# Reading a minibinder's interface with an acetyltransferase

The target is ribosomal-protein-alanine acetyltransferase from Luminiphilus syltensis.

Target sequence: MPQAAIRRCRLDQDFAGINVLSAEGDGPSASFLQQLYDSGACHSWVVCDDGDDLVAMIWVTLVLEEADVVDLRVAERLRGRGIGKQLLAASLQALRRLGMERCLLEVRESNRAARHLYAGLGFVETGRRRDYYPLAGGREDAILMAFTLEATDSSPG

Its binding site spans a helical patch around Phe32 and Leu36, strands carrying Thr61, Val63, Asp68 and Arg102, and a stretch from Thr126 to Tyr132. The binder is a helical miniprotein of 64 residues.

Starting binder: MTEEERLERIEEVLELAIEEYKKDGGNEDESPIPLIVRLSEERGLTGADAIFIKKAFKIWRRSQ

Backbone model:
Amino acid sequence: MPQAAIRRCRLDQDFAGINVLSAEGDGPSASFLQQLYDSGACHSWVVCDDGDDLVAMIWVTLVLEEADVVDLRVAERLRGRGIGKQLLAASLQALRRLGMERCLLEVRESNRAARHLYAGLGFVETGRRRDYYPLAGGREDAILMAFTLEATDSSPG
Amino acid sequence: MTEEERLERIEEVLELAIEEYKKDGGNEDESPIPLIVRLSEERGLTGADAIFIKKAFKIWRRSQ
Repeated sequence: MPQAAIRRCRLDQDFAGINVLSAEGDGPSASFLQQLYDSGACHSWVVCDDGDDLVAMIWVTLVLEEADVVDLRVAERLRGRGIGKQLLAASLQALRRLGMERCLLEVRESNRAARHLYAGLGFVETGRRRDYYPLAGGREDAILMAFTLEATDSSPG
Repeated sequence: MTEEERLERIEEVLELAIEEYKKDGGNEDESPIPLIVRLSEERGLTGADAIFIKKAFKIWRRSQ
């Protein structure tokens, strides 16, 4: 699996790419993501390709020792290559250093690839929100998942 | 939107989050925190409002 080049989001540089990725599916608008970021309680990391096109992003809010993933996107043409997993894993390491106790997310019931990915990282299914997501011919549930973060101990060995 | 209308919508989103939490029996593991962002944007609230509502909900939950 190729290693993604992960860096912190820079809004002034990345906003156009954020708009493109936000348009590809469900989730907050690029404008709302910017508002969350400007609040000071939201962190974001991105991946760019060799041409500096933004191909993945994650947005996480931190409130009272809990983090929640508000958006995690990988460009449609690059899905299935492990980029989302690498991005989420890197953000979890950063969240632990920031003292977060757990990280929360939600995902479509039918999105088995994402659920498998999250479970493989150590997320645990914690609940279900019924009829949350639109679906052709009806609605589908959201699966709630959480990752328990362990405090990083810097004790000398 | 007026300040009064904004406050009404903030209260509505918080009440909805609390209702979802109670519907799940008050299980801390089934937190409705991700829902708050979605509801806030749908109601024309700002990102700062969404953060405020998340904090208010967590403070309320801790007092239960």

All structures and outcomes here come from computation, with no experiment behind them. Each mutant is built on the best design so far, the incumbent, and compared with it. Residues belong to the binder unless identified as the target's.

## E20Q + E30M

Problem: For predicted binding, is this mutant an upgrade or a downgrade?

Solution: An upgrade, and it becomes the incumbent. In the loop, Glu30 lay against target Thr126 and Gly127; Met30 keeps the glycine contact and reaches target Leu144, a suitable partner for a flexible, nonpolar side chain. In helix 1, Gln20 settles against target Arg129, which Glu20 only grazed. Ser31 also gains a hydrogen bond to target Asp68. Either change could be responsible.

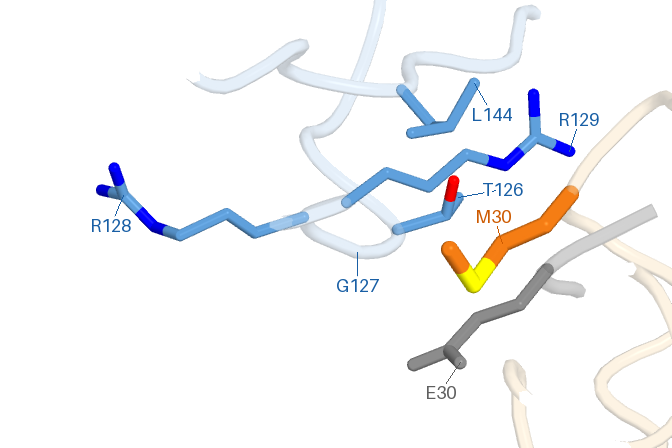
E30M near target Thr126, Gly127 and Leu144, with the old side chain gray, the new one orange and target residues blue. Dashes in these pictures mark polar contacts in a single prediction; the description keeps to bonds found in a majority of the models.

## Q20I + M30W

Problem: Do these changes give better predicted affinity than the incumbent has?

Solution: No, poorer affinity. Ile20 loses Gln20's contact with target Arg129. Trp30 still reaches target Leu144 but trades Gly127 for Arg129, and neighboring Asp29 loses its backbone hydrogen bond to target Thr126. The rigid indole may be too bulky for the loop to sit properly.

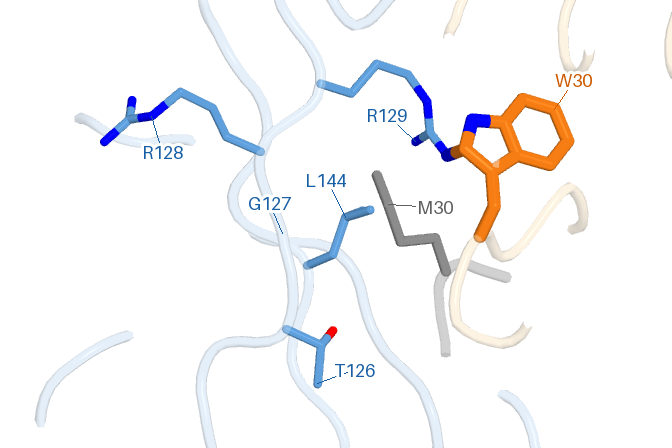
M30W beside target Gly127, Arg129 and Leu144.

## G26P + A48D

Problem: Where is this mutant predicted to land relative to the incumbent?

Solution: Far below it. Loop position 26 makes no lasting target contact as either residue, while Asp48 in helix 3 rests on target Ser39, which Ala48 only brushed. Farther away, Arg38 loses its bonds to target Glu106 and Tyr132. Proline permits far fewer backbone shapes than glycine, so a distorted loop is plausible.

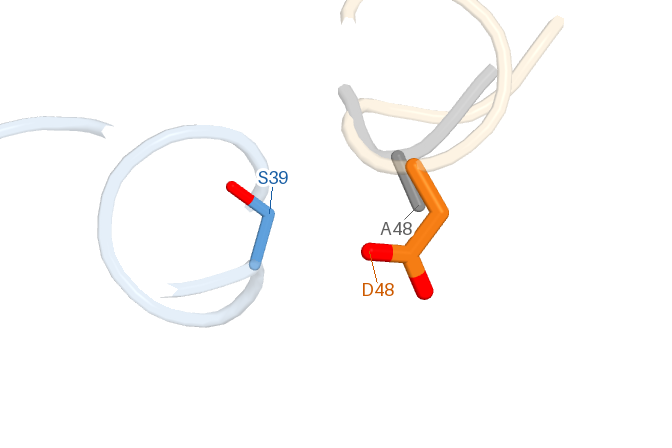
A48D next to target Ser39.

## Q20K + K55Q

Problem: Is this mutant a predicted improvement over the incumbent?

Solution: No, it's a large step backward. Lys20 lies against target Arg129 as Gln20 did, but now puts one positive charge beside another. Gln55 in helix 3 preserves Lys55's contact with target Val63. Repulsion is the likelier culprit, and Ser31 and Arg38 also lose links to the target's acidic residues.

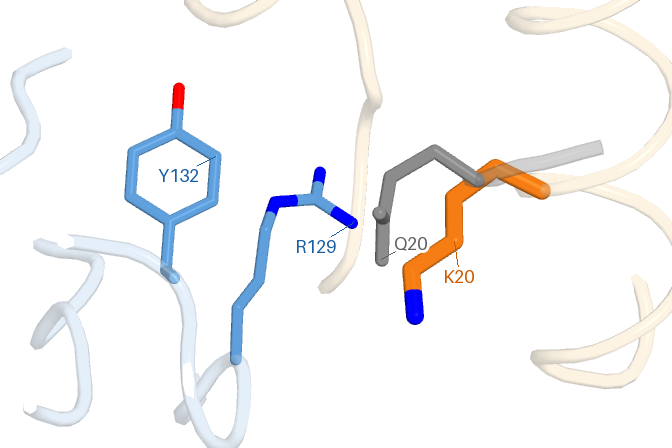
Q20K with target Arg129 and Tyr132.

## N27D + R62V

Problem: Is this mutant modelled as a tighter or a looser binder than the incumbent?

Solution: Much looser. The loop's Asn27 made a hydrogen bond to the backbone of target Thr126, which Asp27, lacking an amide donor, gives up. In helix 3, Arg62 lay along target Leu64 and formed a salt bridge with Glu65; short, neutral valine does neither. Both losses may matter.

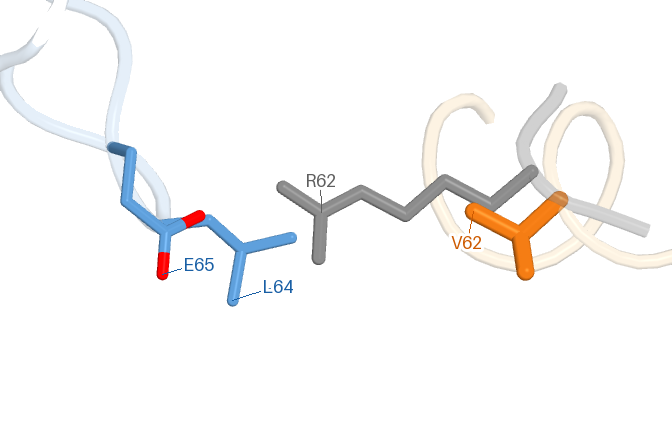
R62V near target Leu64 and Glu65.

## I33A + A48D

Problem: Do the predictions make this mutant an upgrade or a downgrade?

Solution: An upgrade, so both changes carry forward. In helix 2, Ala33 touches target Asp68 as Ile33 did, with less greasy bulk beside the charge. Lys54 now packs against that aspartate too, and Asp24 against target Arg129. Asp48, like Ala48, only skims target Ser39. Its presence in this mutant suggests that G26P drove the earlier drop.

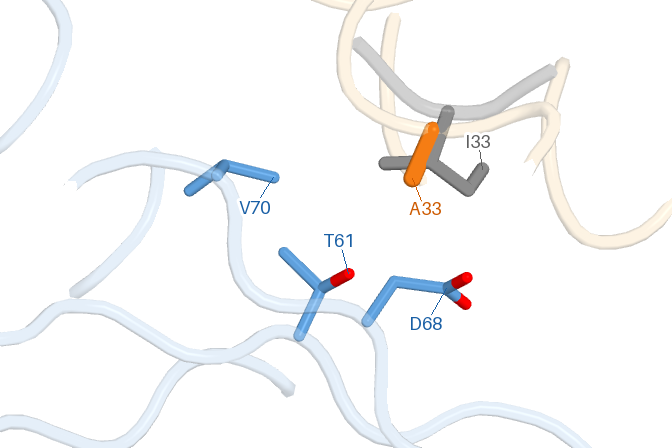
I33A among target Thr61, Asp68 and Val70.

## D29T + V37F

Problem: Is this mutant expected to have better affinity than the incumbent?

Solution: No, poorer affinity. Thr29 keeps the loop's backbone bond to target Thr126 but loses Asp29's salt bridge with Arg102, although Glu28 forms one instead. In helix 2, Val37 nestled among the target's Pro28, Phe32, Leu36 and Val70. Phe37 exchanges the proline for Thr61, and may overfill a space that suits valine.

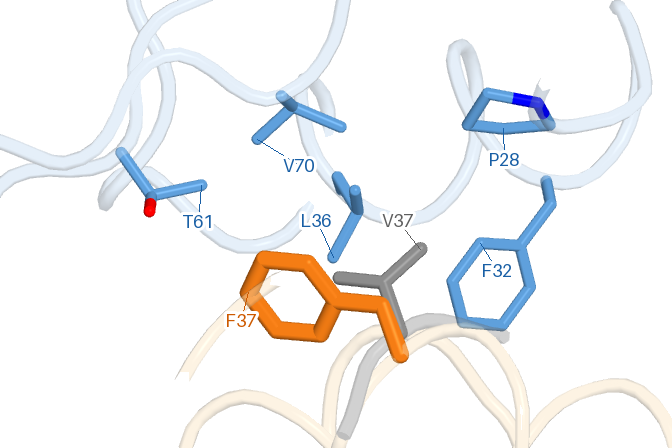
V37F among target Pro28, Phe32, Leu36, Thr61 and Val70.

## A33S + I51V

Problem: Where do the predictions place this mutant against the incumbent?

Solution: On par, so the incumbent stays. Ser33 is small and keeps alanine's contact with target Asp68. In helix 3, trimming Ile51 to valine retains target Ala41 but loses Leu36 and Thr61. Lys54's salt bridge to target Asp68 also disappears. Gains such as a backbone bond from Met30 to target Arg129 may compensate.

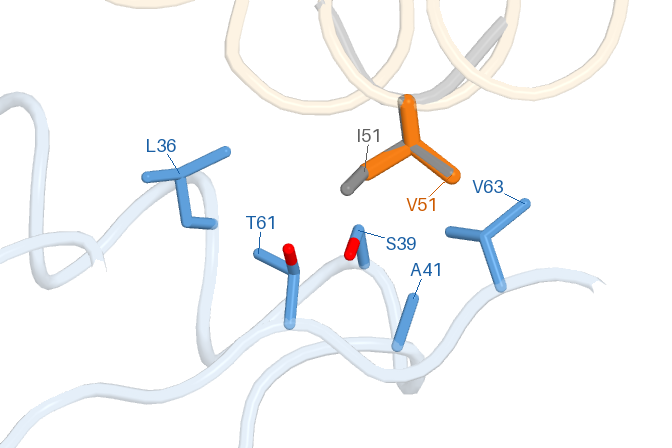
I51V near target Leu36, Ala41 and Thr61.

## E28M + P34L

Problem: Does this mutant improve on the incumbent's computed binding?

Solution: No, it's on par. Met28 loses Glu28's backbone bond to target Arg102 and only brushes that area. In helix 2, Leu34 keeps proline's contact with target Glu106 and adds nonpolar Val70. The gain and loss may cancel, or both may be minor.

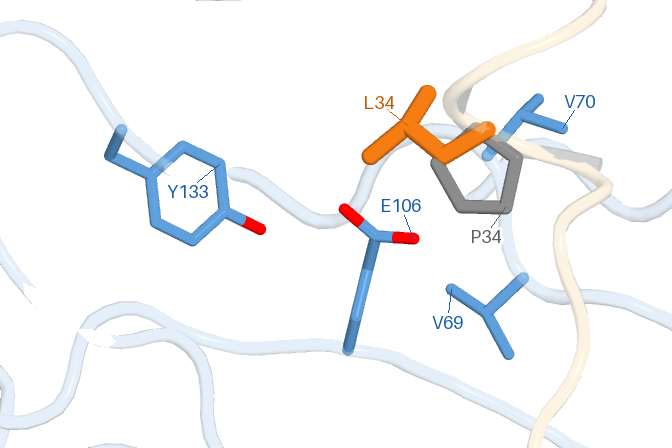
P34L beside target Val70 and Glu106.

## D24N + A33Y

Problem: Is the predicted binding tighter or looser than the incumbent's?

Solution: Far looser. Asn24 in helix 1 lacks the charge for Asp24's salt bridge with target Arg129. Tyr33 extends beyond target Asp68 to touch Leu104 and hydrogen-bond with Glu66, yet Asn27 and Ser31 both lose hydrogen bonds to the target. The ring may gain its contacts by pushing the loop aside.

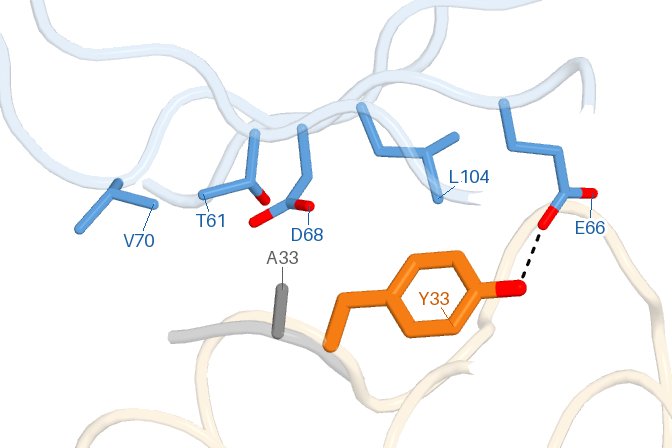
A33Y with target Glu66, Asp68 and Leu104.

## V37F + R62Y

Problem: In modelled binding, is this mutant an upgrade or a downgrade?

Solution: A downgrade. Phe37 again swaps target Pro28 for Thr61, and Ala50 comes away from target Phe32. Tyr62 gives up arginine's salt bridge with target Glu65 and its bond to the Leu64 backbone. Both changes echo earlier setbacks, though neither is tested alone.

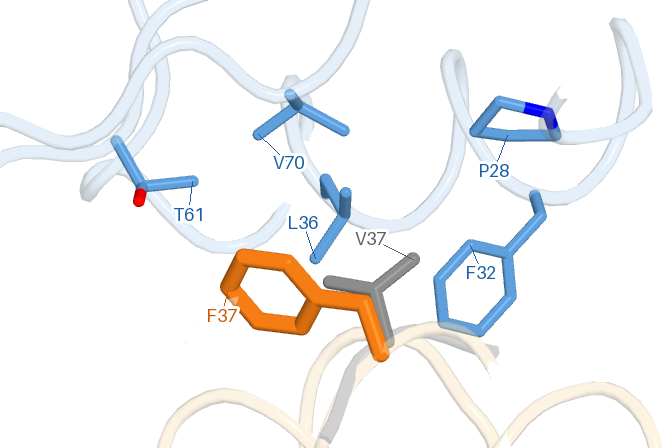
V37F surrounded by target Pro28, Phe32, Leu36 and Thr61.

## D24F + L45I

Problem: Do these changes raise predicted affinity above the incumbent's?

Solution: No, affinity is much poorer. Phe24 touches target Arg129 but cannot replace Asp24's salt bridge, and Gln20 loses the same arginine. Loop position 45 stays at the fringe of target Phe32 and Gln35 with either side chain. Together with D24N, this suggests that the negative charge matters.

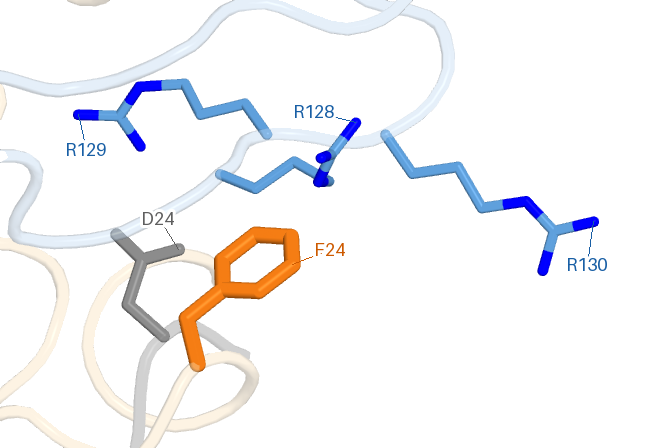
D24F beside target Arg128, Arg129 and Arg130.

## E28P + M30V

Problem: Where does this mutant's computed binding fall relative to the incumbent's?

Solution: Far below it. Pro28 retains Glu28's backbone bond to target Arg102. Met30 spanned target Gly127, Arg128 and Leu144, whereas Val30 reaches only the leucine. Valine seems too short and branched to cover this surface, just as tryptophan seemed too bulky.

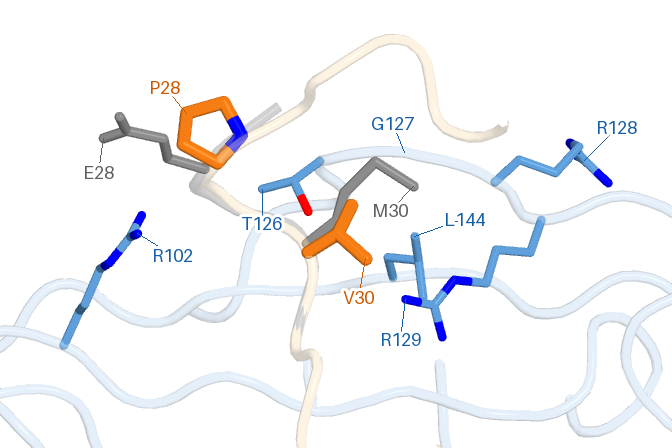
M30V and E28P near target Arg102, Gly127, Arg128 and Leu144.

## E28P + K54L

Problem: Is this mutant expected to be an improvement over the incumbent?

Solution: Yes, an improvement, and it takes over. Pro28 again keeps the backbone bond and may stiffen the loop. In helix 3, Lys54 had hydrogen bonds to target Thr61 and a salt bridge with Asp68; Leu54 simply packs against target Thr61 and Val63. Leucine may suit this partly nonpolar surface because burying a charge is costly. The credit cannot be divided, but M30V now looks like the cause of the previous drop.

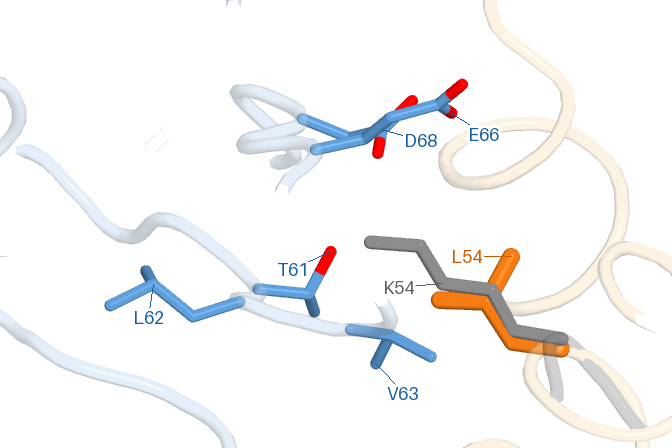
K54L with target Thr61, Val63 and Asp68.

## D29Q + E41Q

Problem: Against the incumbent, is this mutant predicted to bind more tightly or more loosely?

Solution: Neither; affinity is about the same. Gln29 replaces Asp29's salt bridge to target Arg102 with a hydrogen bond and still holds Thr126. In helix 2, Gln41 reproduces Glu41's bonds to target Ser29 and its contact with Phe32. Hydrogen bonding appears sufficient at both positions.

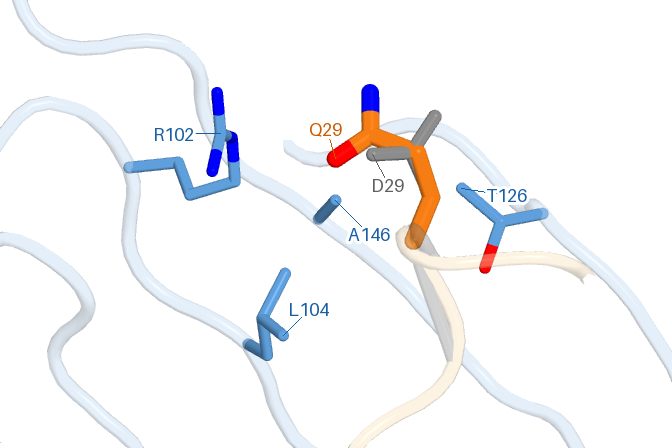
D29Q near target Arg102 and Thr126.

## P32H + K58I

Problem: Is this mutant a predicted upgrade or downgrade?

Solution: Neither; a sideways move. Position 32, in helix 2, hardly meets the target as proline or histidine. In helix 3, Ile58 gives up lysine's salt bridges with target Glu66 and Asp68 but packs against Val63, Leu64 and Glu66. Arg62 picks up a bridge to target Glu66, perhaps covering the loss.

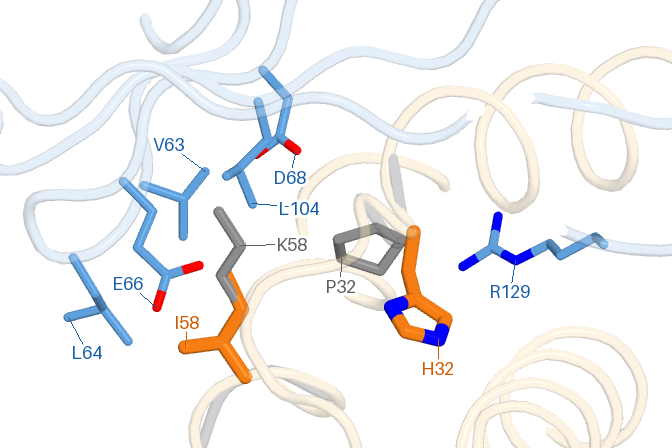
K58I and P32H with target Val63, Leu64, Glu66, Asp68 and Arg129.

## S31A + K58R

Problem: Does this mutant have better modelled affinity than the incumbent?

Solution: No, about equal affinity. In the loop, Ala31 loses serine's hydrogen bond to target Asp68, but keeps the backbone bond to Arg129 and touches Leu105 as well as Leu104. Arg58 preserves both of lysine's salt bridges. Small size may matter more than the hydroxyl at position 31.

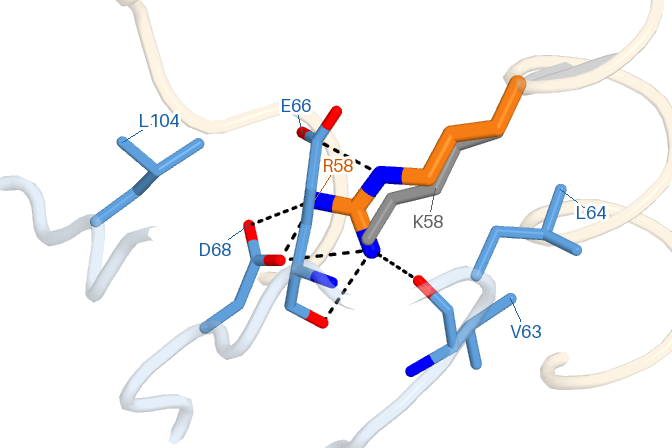
K58R beside target Val63, Glu66 and Asp68.

## S31Y + R62F

Problem: Where is this mutant expected to land relative to the incumbent?

Solution: Below it. Tyr31 loses serine's bonds to target Asp68 and Arg129 and its close fit against Leu104, suggesting that the ring lacks room. Phe62 makes no lasting contact where arginine held target Leu64 and Glu65. Either change could explain the decline.

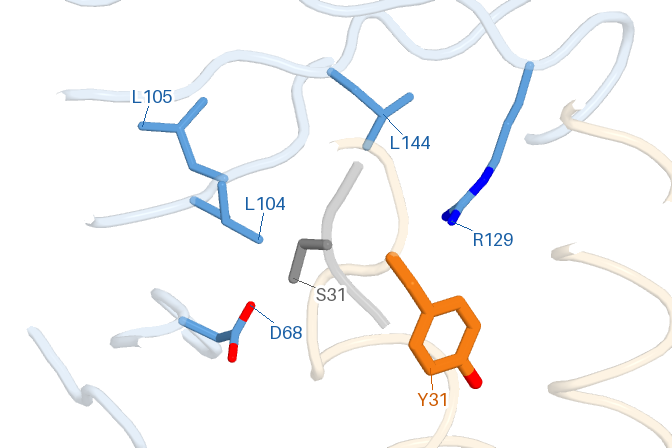
S31Y near target Asp68, Leu104 and Arg129.

## P28M + D48N

Problem: Do the predictions show an improvement over the incumbent?

Solution: No, it's on par. Met28 makes the same backbone bond to target Arg102 as Pro28, so that link does not need proline. Asn48 sits closer against target Ser39 than Asp48 did, with no evident benefit.

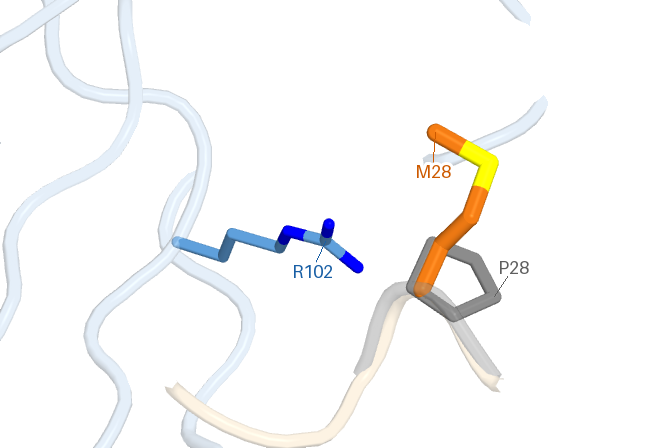
P28M next to target Arg102.

## The best design and what the target wants

The best design carries E20Q + E28P + E30M + I33A + A48D + K54L. It is predicted to bind far better than the starting design, with a confidently modelled interface.

Final binder: MTEEERLERIEEVLELAIEQYKKDGGNPDMSPAPLIVRLSEERGLTGDDAIFILKAFKIWRRSQ

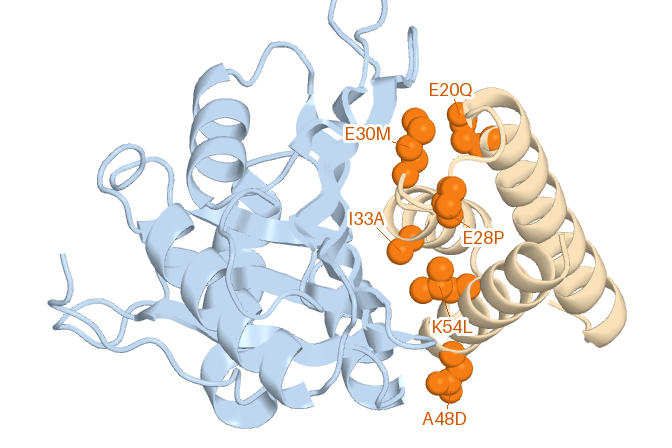
The whole final complex, with the target pale blue, the binder pale orange and side chains that differ from the start as orange spheres.

Because the changes come in pairs, preferences at single positions remain inferences. Around target Arg129, the predictions favor neutral, polar Gln20 and acidic Asp24. In the loop, they favor Asn27 bonding to target Thr126, a residue at 29 that can bond with target Arg102, and long, flexible Met30 reaching target Leu144. Positions 31 and 33 do best small, with serine or alanine.

On the target's more nonpolar surface, the predictions favor compact Val37 against Phe32 and Leu36, isoleucine or valine at 51, and Leu54 against Thr61 and Val63. Polar links complete the interface: Arg38 to target Glu106, glutamate or glutamine at 41 to target Ser29, and Arg62 to target Glu65. Positions 28, 48 and 58 accept varied side chains.

The predictions argue against aromatic rings at 30, 31, 33 and 37, valine at 30, proline at 26 and a positive charge at 20. Every mutant that gives up Asp24 or Arg62 also fares worse, so both are worth keeping.